Student: Which surface does this nanobody cover? The target is a GIY-YIG nuclease family protein from Actinoplanes regularis: MTDRRAADTDRLYALLGDLAARLGGTRHLPTTTSGLPSHGVYFFFEPAETRADGSPRVVRVGTHALTATSRATLRGRLAQHRGIIGGRFPGGGNHRGSIFRRHIGTALLASGNWEPAVAASWTAHRAGAAARAIEYSLERAVSARLVAMPLLWLPVPTAADRGRVERNSIALLSHRTGGIDSPSPLWLGRHAAAERVRTSGLWNVNHVDEPYDPAYLDLFAQLVDSTPTLVDRPTPPFE

The starting binder is: EVQLVESGGGVVQPGGSLRLSCVASRIIVRDSWMAWYRQTPGNQRDWLATIVDSGLTKYADSVKGRFTVSRDNAKNTVYLQMNSLRPEDTALYYCRDGFRNYWGQGTLVTVSS

Predicted structure:
């Protein structure tokens, strides 16, 4: 029984390795438009967060467009997480449009020295121009964390398959349900306001208490096999 | 297509030092998470050290304070500086691209008098 979860986790990471090879490596926010599918499931990694064998540990799984009326794209979802590149608040963002940003911000507030007004504004339901100005330094810090996180995406054309891959990947990886990979002692998510983030080892709150279906890995493998191979980036000259 | 070529292995006495190199082709070391492992016959590969794309480093407890991972992005090369070597450090040493599961051929380090 315990051997099965370890074997299934190893299989997931092997499939992510195959995906990374097809994608020519990982991406970072902001990401290029080349090779970005309209729909998919994405996996974030975080500096210093590794599995016991030193390989990268997944810290967030996400997707989009799971409702019947949603017109959201993978590009749009990743742009919400990326934050604001230019304009009035360059390098900032809007955590009210991204629960991922919100979780990171709560963890930064708890682990650093922030003015009380920033903390009060971050947790408030309402936001006007004054609130965004107060939050700007924290939104920039959140964006800096997010752009440092490598990501992979799995093209997944149907909403049903996106839901199945996301739900089961979170359930398999969650430390709350017996996931085998512990977050590092210094993982920022240990300071998040959401208890499910702190204890699951993932920047996720949904599905972290669910059982996983091992058969979903067969779907995952099929989707990786269908992922187009991207052109490798050239290596630098040796001399 | 991706090639990782380790070098710098050899025979050293206990307490000695050695620097391993891993030259990469078809991947960009600066943009990757690069790691060092070692293996003795009949055993699984043991993780030693990782350098991430930002330059942050992480080490296994068994080598902290003795081994240092670094890189030279201009040469597309990763290094493992090994100090205070012990007989139990005798192994075949590999570098790896941590995301794409590419491995080098290994370089042999022997620590003996």
């Amino acid at each position: 029984m315990t051997d099965r979860r370890a074997a299934d986790t190893d299989r997931l990471y092997a499939l992510l390795g195959d995906l990374a090879a097809r994608l020519g490596g990982t991406r970072h926010l902001p990401t290029t438009t080349s090779g970005l599918p309209s729909h998919g499931v994405y996996f974030f990694f975080e500096p210093a967060e590794t599995r016991a064998d030193g390989s990268p540990r997944v810290v967030r799984v996400g997707t989009h467009a799971l409702t019947a009326t949603s017109r959201a794209t993978l590009r749009g979802r990743l742009a919400q997480h990326r934050g604001i590149i230019g304009g009035r608040f360059p390098g900032g963002g809007n955590h009210r449009g991204s629960i991922f940003r919100r979780h990171i911000g709560t963890a930064l507030l708890a682990s650093g020295n922030w003015e009380p007004a920033v903390a009060a504004s971050w947790t408030a339901h309402r936001a006007g121009a004054a609130a965004r100005a107060i939050e700007y330094s924290l939104e920039r810090a959140v964006s800096a964390r997010l752009v440092a996180m490598p990501l992979l995406w799995l093209p997944v054309p149907t909403a049903a398959d996106r839901g199945r891959v996301e739900r089961n990947s979170i359930a398999l990886l969650s430390h709350r349900t017996g996931g085998i990979d512990s977050p590092s002692p210094l993982w920022l998510g240990r300071h998040a306001a959401a208890e499910r983030v702190r204890t699951s080892g993932l920047w996720n709150v949904n599905h972290v208490d669910e059982p996983y279906d091992p058969a979903y890995l067969d779907l995952f493998a099929q989707l990786v096999d269908s992922t187009p191979t991207l052109v490798d980036r050239p290596t630098p000259p040796f001399e | 297509e991706v090639q990782l070529v380790e070098s710098g292995g050899g025979v050293v006495q206990p307490g000695g030092s050695l620097r391993l190199s891993c030259v990469a082709s078809r991947i960009i070391v600066r943009d990757s998470w690069m790691a060092w492992y070692r293996q003795t016959p009949g055993n699984q590969r043991d993780w030693l050290a990782t350098i991430v794309d930002s330059g942050l480093t992480k080490y296994a407890d068994s080598v902290k304070g003795r081994f240092t991972v670094s890189r030279d992005n201009a040469k597309n090369t990763v290094y493992l500086q090994m100090n205070s070597l012990r007989p139990e450090d005798t192994a075949l040493y590999y570098c790896r691209d941590g995301f794409r599961n590419y491995w080098g051929q290994g370089t042999l380090v022997t620590v003996s008098s």

Tutor: It covers a patch of loops and neighboring helix. Numbering each chain sequentially, binder Trp33 and Phe99 lie against target Pro56 and Pro150, while binder Arg100 rests on target Ala20 and Ala21. All structures and outcomes here are computed, not measured.

Student: What does the swap G98Q do?

Tutor: Gly98, in CDR3, only grazes target Ser55 and Pro56. Predicted affinity is higher with glutamine, so it stays. Gln98 hydrogen-bonds to the target's Gly54 backbone and leans on Pro56, probably filling space that glycine leaves empty, although binder Lys58 loses its hydrogen bond to target Thr50.

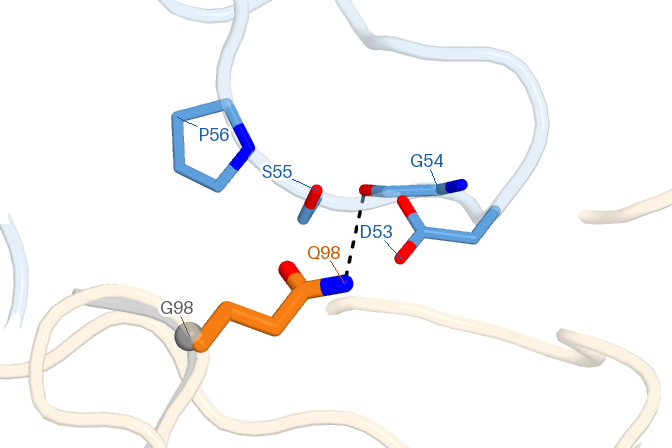
G98Q near target Gly54 and Pro56, with the old residue gray, the new orange and the target blue. Here and below, any dashes link polar atoms that lie close in one sampled model; the description keeps to bonds found in a majority of the models.

Student: And N101S, in the same loop?

Tutor: Asn101 brushes target Tyr13, Ala14 and Gly17. Serine comes out far behind the best design so far in the prediction. The binder cannot be placed reliably, which such light contacts do not explain.

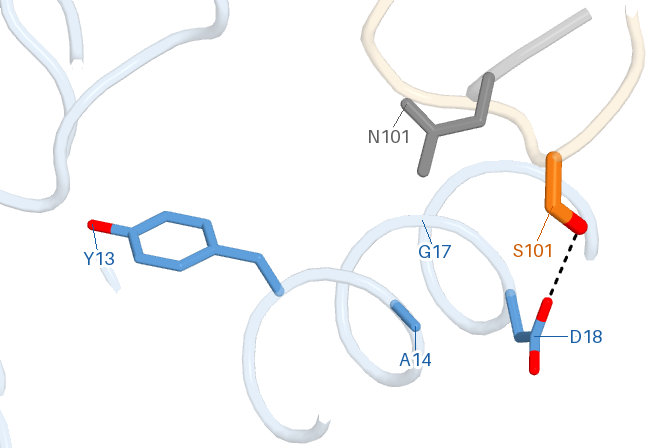
N101S beside target Tyr13, Ala14 and Gly17.

Student: What about R96N?

Tutor: Arg96 of CDR3 forms a salt bridge with target Asp53. The swap is expected to hurt badly. No dependable binding position emerges, plausibly because asparagine lacks both the charge and the reach.

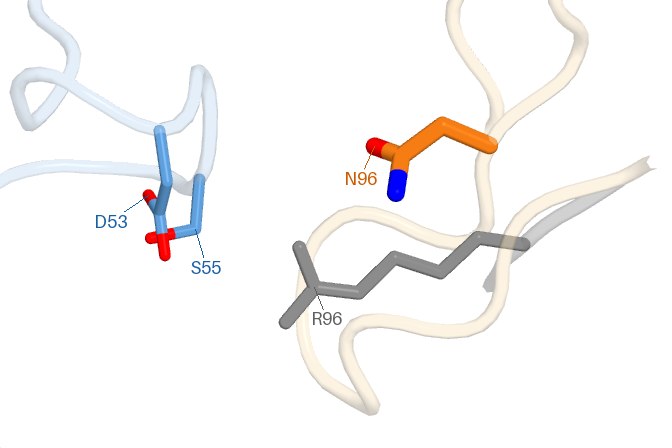
R96N with target Asp53 and Ser55.

Student: How does K58Y fare?

Tutor: Lys58, in CDR2, lies against target Ala48 and Thr50. This variant is predicted to bind far worse. Its placement is uncertain; perhaps a bulky ring fits poorly beside that loop.

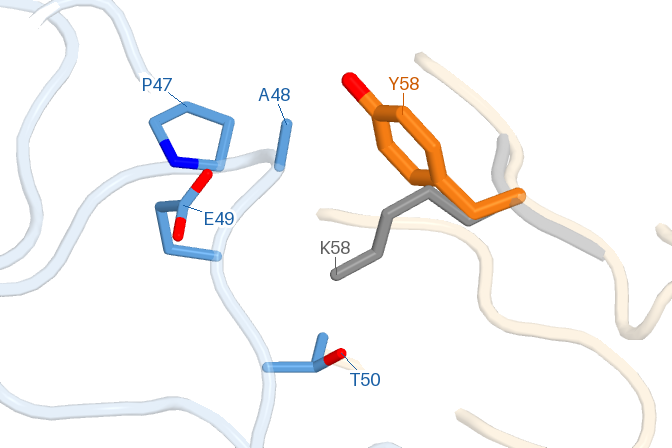
K58Y overlaid on the earlier pose, near target Ala48 and Thr50.

Student: And R26N+W33T+K58E?

Tutor: In CDR1, Arg26 skims target Asp232 and Thr235, and Trp33 covers target Glu46, Pro47, Pro56 and Pro150. Lys58 sits as before. Predicted affinity is far lower, with no trustworthy arrangement. Losing tryptophan's broad ring is a likely cause, but this step cannot separate the swaps.

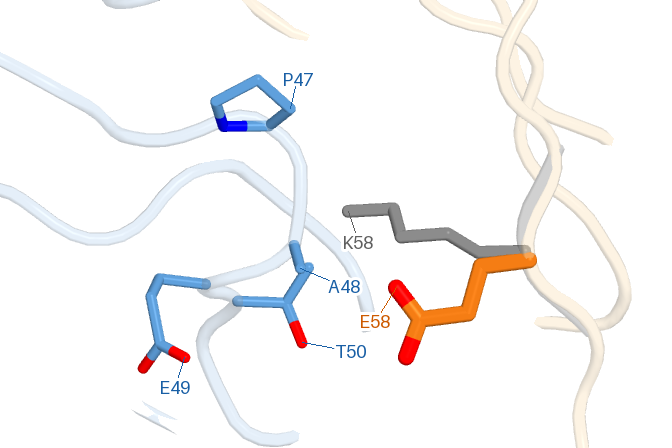
K58E overlaid on the earlier pose, near target Ala48, Glu49 and Thr50.

Student: What happens with D31N+V52Y+K58Q?

Tutor: Asp31 of CDR1 pairs with target Arg233, Val52 of CDR2 grazes target Pro47, and Lys58 still meets target Ala48 and Thr50. The combination comes out ahead in the prediction and is kept. Tyr52 lies against Pro47 and hydrogen-bonds to the Ala48 backbone, Gln58 retains contact with Ala48, and binder Trp33 reaches target Phe45. These contacts may outweigh the salt bridge Asn31 gives up and some packing lost elsewhere.

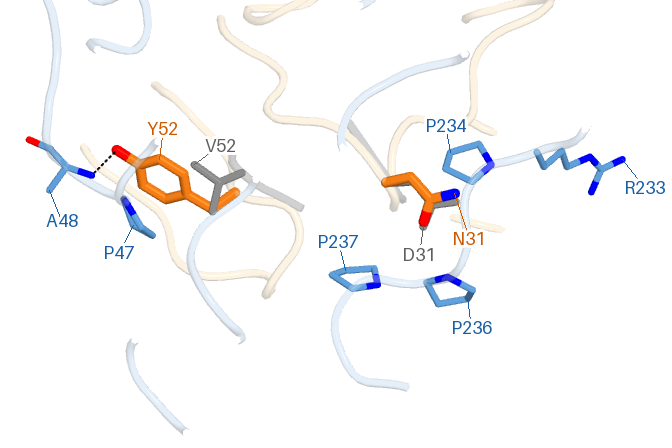
D31N+V52Y with target Pro47, Ala48 and Arg233.

Student: What about R30K?

Tutor: Arg30, in CDR1, just reaches target Phe238. Predicted affinity is essentially unchanged, and arginine stays. Lysine makes no lasting contact, but there seems little to lose.

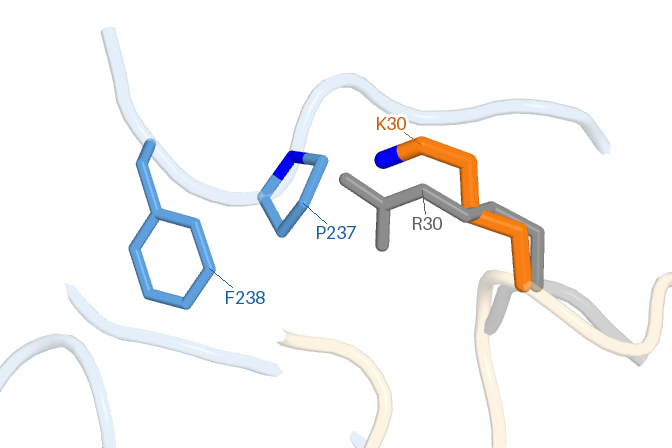
R30K near target Pro237 and Phe238.

Student: And I28T+V29I+S32T+S54I?

Tutor: In CDR1, Ile28 brushes target Arg233, while Val29 and Ser32 have no stable partner. Ser54 of CDR2 contacts target Phe238. This set is predicted to bind better and carries forward. Thr28 makes a backbone hydrogen bond to target Asp232, Ile54 rests on target Ala148, Thr32 grazes target Thr26, and Ile29 remains unengaged. The binder's unchanged Asn31 gains backbone hydrogen bonds with Thr26, suggesting that CDR1 settles more snugly, though no single swap can take credit.

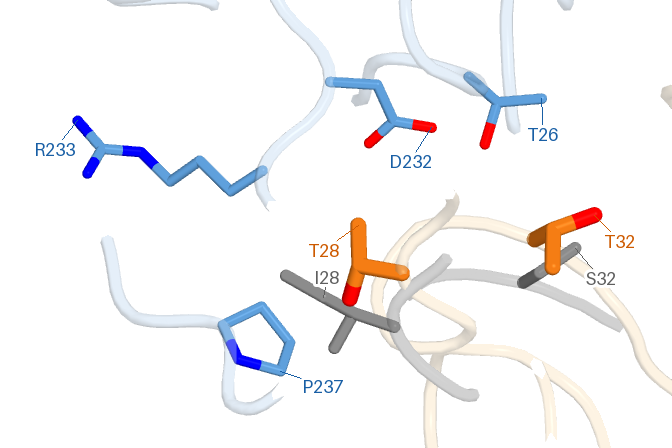
I28T+S32T with target Thr26, Asp232 and Arg233.

Student: How about I27V+N31R+D53E+R100F?

Tutor: Ile27 of CDR1 skims target Asp232, and Asn31 lies along target Gly24 to Thr26. Binder Asp53, in CDR2, hydrogen-bonds to target Thr26 and His28. Arg100 of CDR3 covers target Ala20 and Ala21 and forms a salt bridge with Asp232. Predicted affinity is much lower. The binder shifts: Val27 disengages, Arg31 only brushes Thr26, and Glu53 and Phe100 make contact without the old polar bonds. Losing that network probably matters.

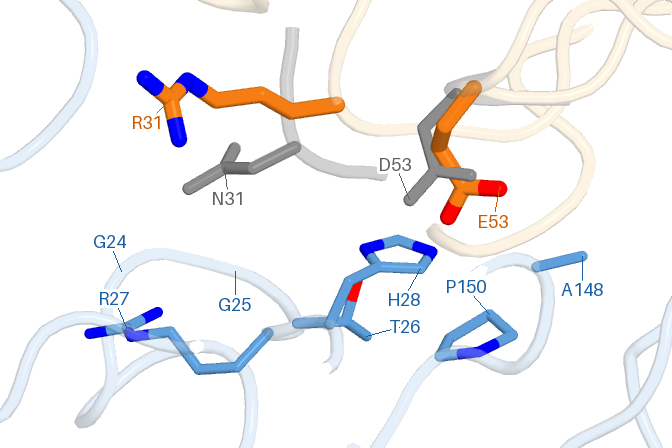
N31R+D53E near target Gly24, Thr26 and His28.

Student: What does R26G+I54N+Q98R do?

Tutor: Binder Arg26 grazes target Asp232, Ile54 meets target Ala148, and Gln98 holds target Gly54 and Pro56. This step falls far behind in the prediction. Arg98 keeps those contacts, but Gly26 has none and Asn54 hardly reaches Ala148. Framework Tyr37 and Trp47 release target Asp53 and Gly54, losses that new contacts from binder Thr28 and Arg96 apparently cannot offset.

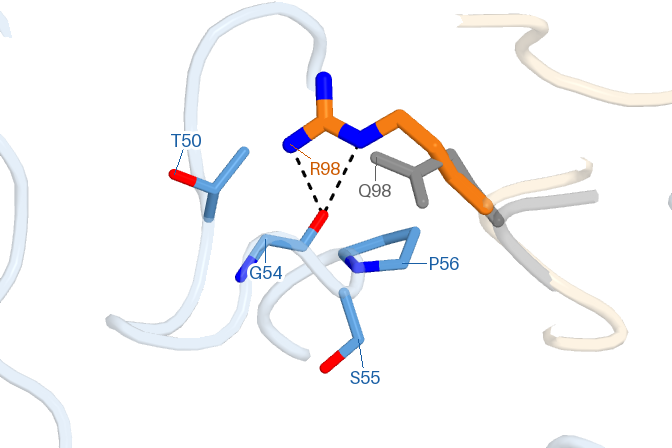
Q98R beside target Gly54 and Pro56.

Student: And N31E+D53Y+F99N+R100V?

Tutor: Binder Asn31, Asp53 and Arg100 hold the partners just described, and Phe99 of CDR3 nestles among target Thr26, Phe45, Pro56 and Pro150. Together the swaps are expected to hurt greatly. No reliable complex emerges, perhaps because polar bonds and aromatic packing are disrupted at once.

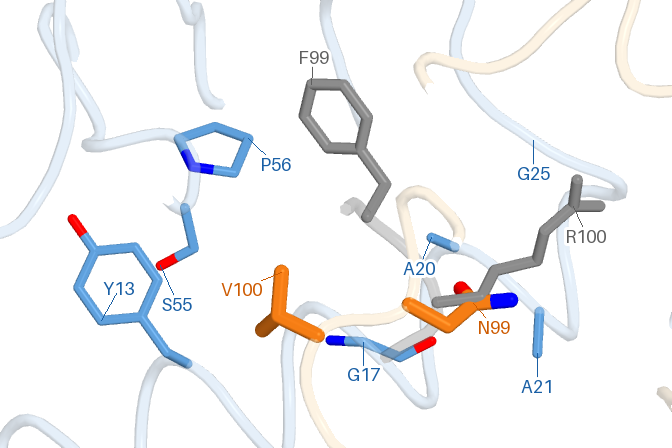
F99N+R100V overlaid on the earlier pose, near target Ala20, Ala21 and Pro56.

Student: What about I54V?

Tutor: Ile54 sits against target Ala148. The prediction is about level, so isoleucine remains. Valine keeps that contact, suggesting that either branched hydrophobic side chain suffices.

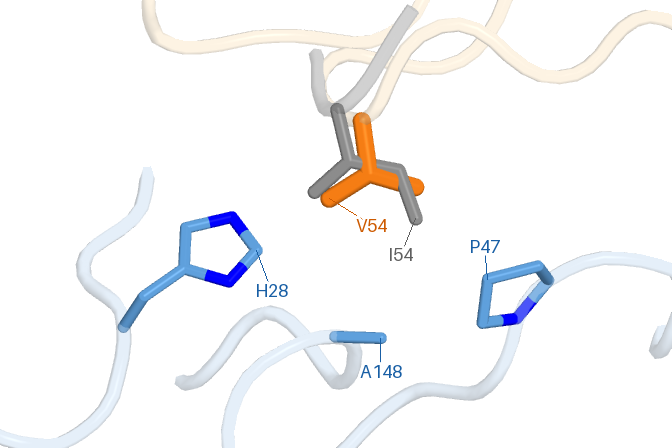
I54V beside target Ala148.

Student: And F99Q?

Tutor: Phe99 occupies the patch around target Phe45, Pro56 and Pro150. With glutamine, predicted affinity is far lower and the binding position is unclear. This swap stands alone, supporting the inference that this largely nonpolar spot prefers a ring to an amide.

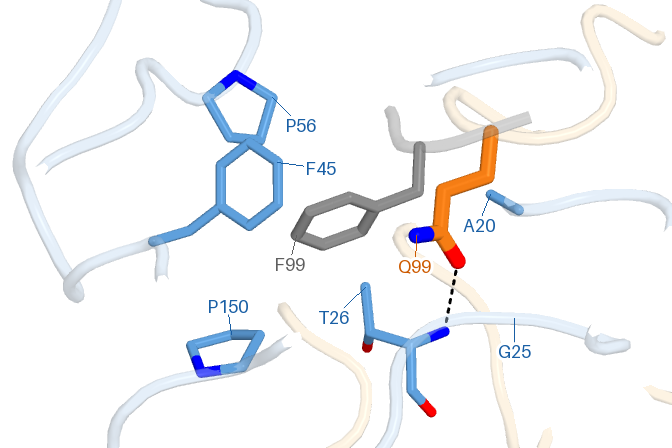
F99Q among target Thr26, Phe45, Pro56 and Pro150.

Student: How does Y52N+R100G+Y102L fare?

Tutor: Tyr52 engages target Pro47 and Ala48, Arg100 spans target Ala20, Ala21 and Asp232, and Tyr102 of CDR3 brushes Ala21. The variant is predicted to bind much worse. The binder moves, leaving Asn52 and Gly100 with glancing contacts and Leu102 with none that persist. The smaller residues probably surrender too much packing, along with the salt bridge.

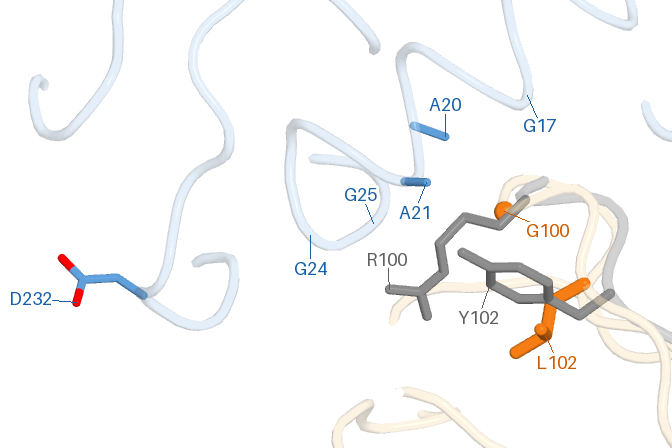
R100G+Y102L near target Ala20, Ala21 and Asp232.

Student: And Y52R+I54M+R100F?

Tutor: Tyr52 and Arg100 have those same partners, and Ile54 meets target Ala148. This set comes out far behind in the prediction. Without a credible placement the cause is uncertain, though phenylalanine cannot replace arginine's charge.

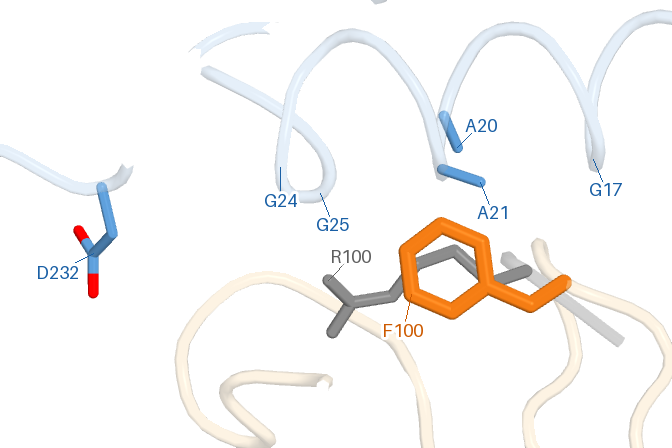
R100F overlaid on the earlier pose, near target Ala20, Ala21 and Asp232.

Student: Which design is best overall?

Tutor: The one carrying G98Q, D31N+V52Y+K58Q and I28T+V29I+S32T+S54I. It is predicted to bind far better than the start, with a confidently modelled interface: EVQLVESGGGVVQPGGSLRLSCVASRITIRNTWMAWYRQTPGNQRDWLATIYDIGLTQYADSVKGRFTVSRDNAKNTVYLQMNSLRPEDTALYYCRDQFRNYWGQGTLVTVSS

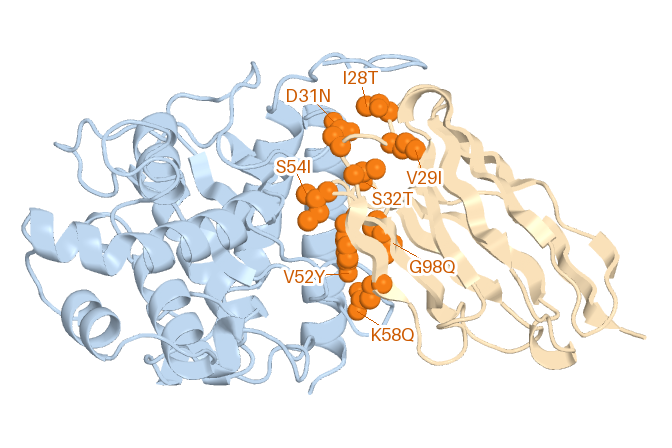
The final complex, with the target pale blue, the binder pale orange and side chains that differ from the start as orange spheres.

Student: So what does this target want from a binder?

Tutor: The predictions favor an aromatic center: binder Trp33, Tyr52 and Phe99 over the surface formed by target Phe45, Pro47, Pro56 and Pro150. Beside it, they favor a positive Arg96 for target Asp53 and a hydrogen-bonding Gln98 for the target's Gly54 backbone. Single swaps support Arg96, Gln98 and Phe99 most directly.

Combined swaps suggest compact polar residues at binder positions 31 and 53, facing target Thr26 and His28, a branched hydrophobe at 54, and Arg100 reaching target Asp232. The predictions disfavor polar replacements for the central rings, tyrosine at binder position 58, and serine at 101, however lightly the asparagine there touches the target.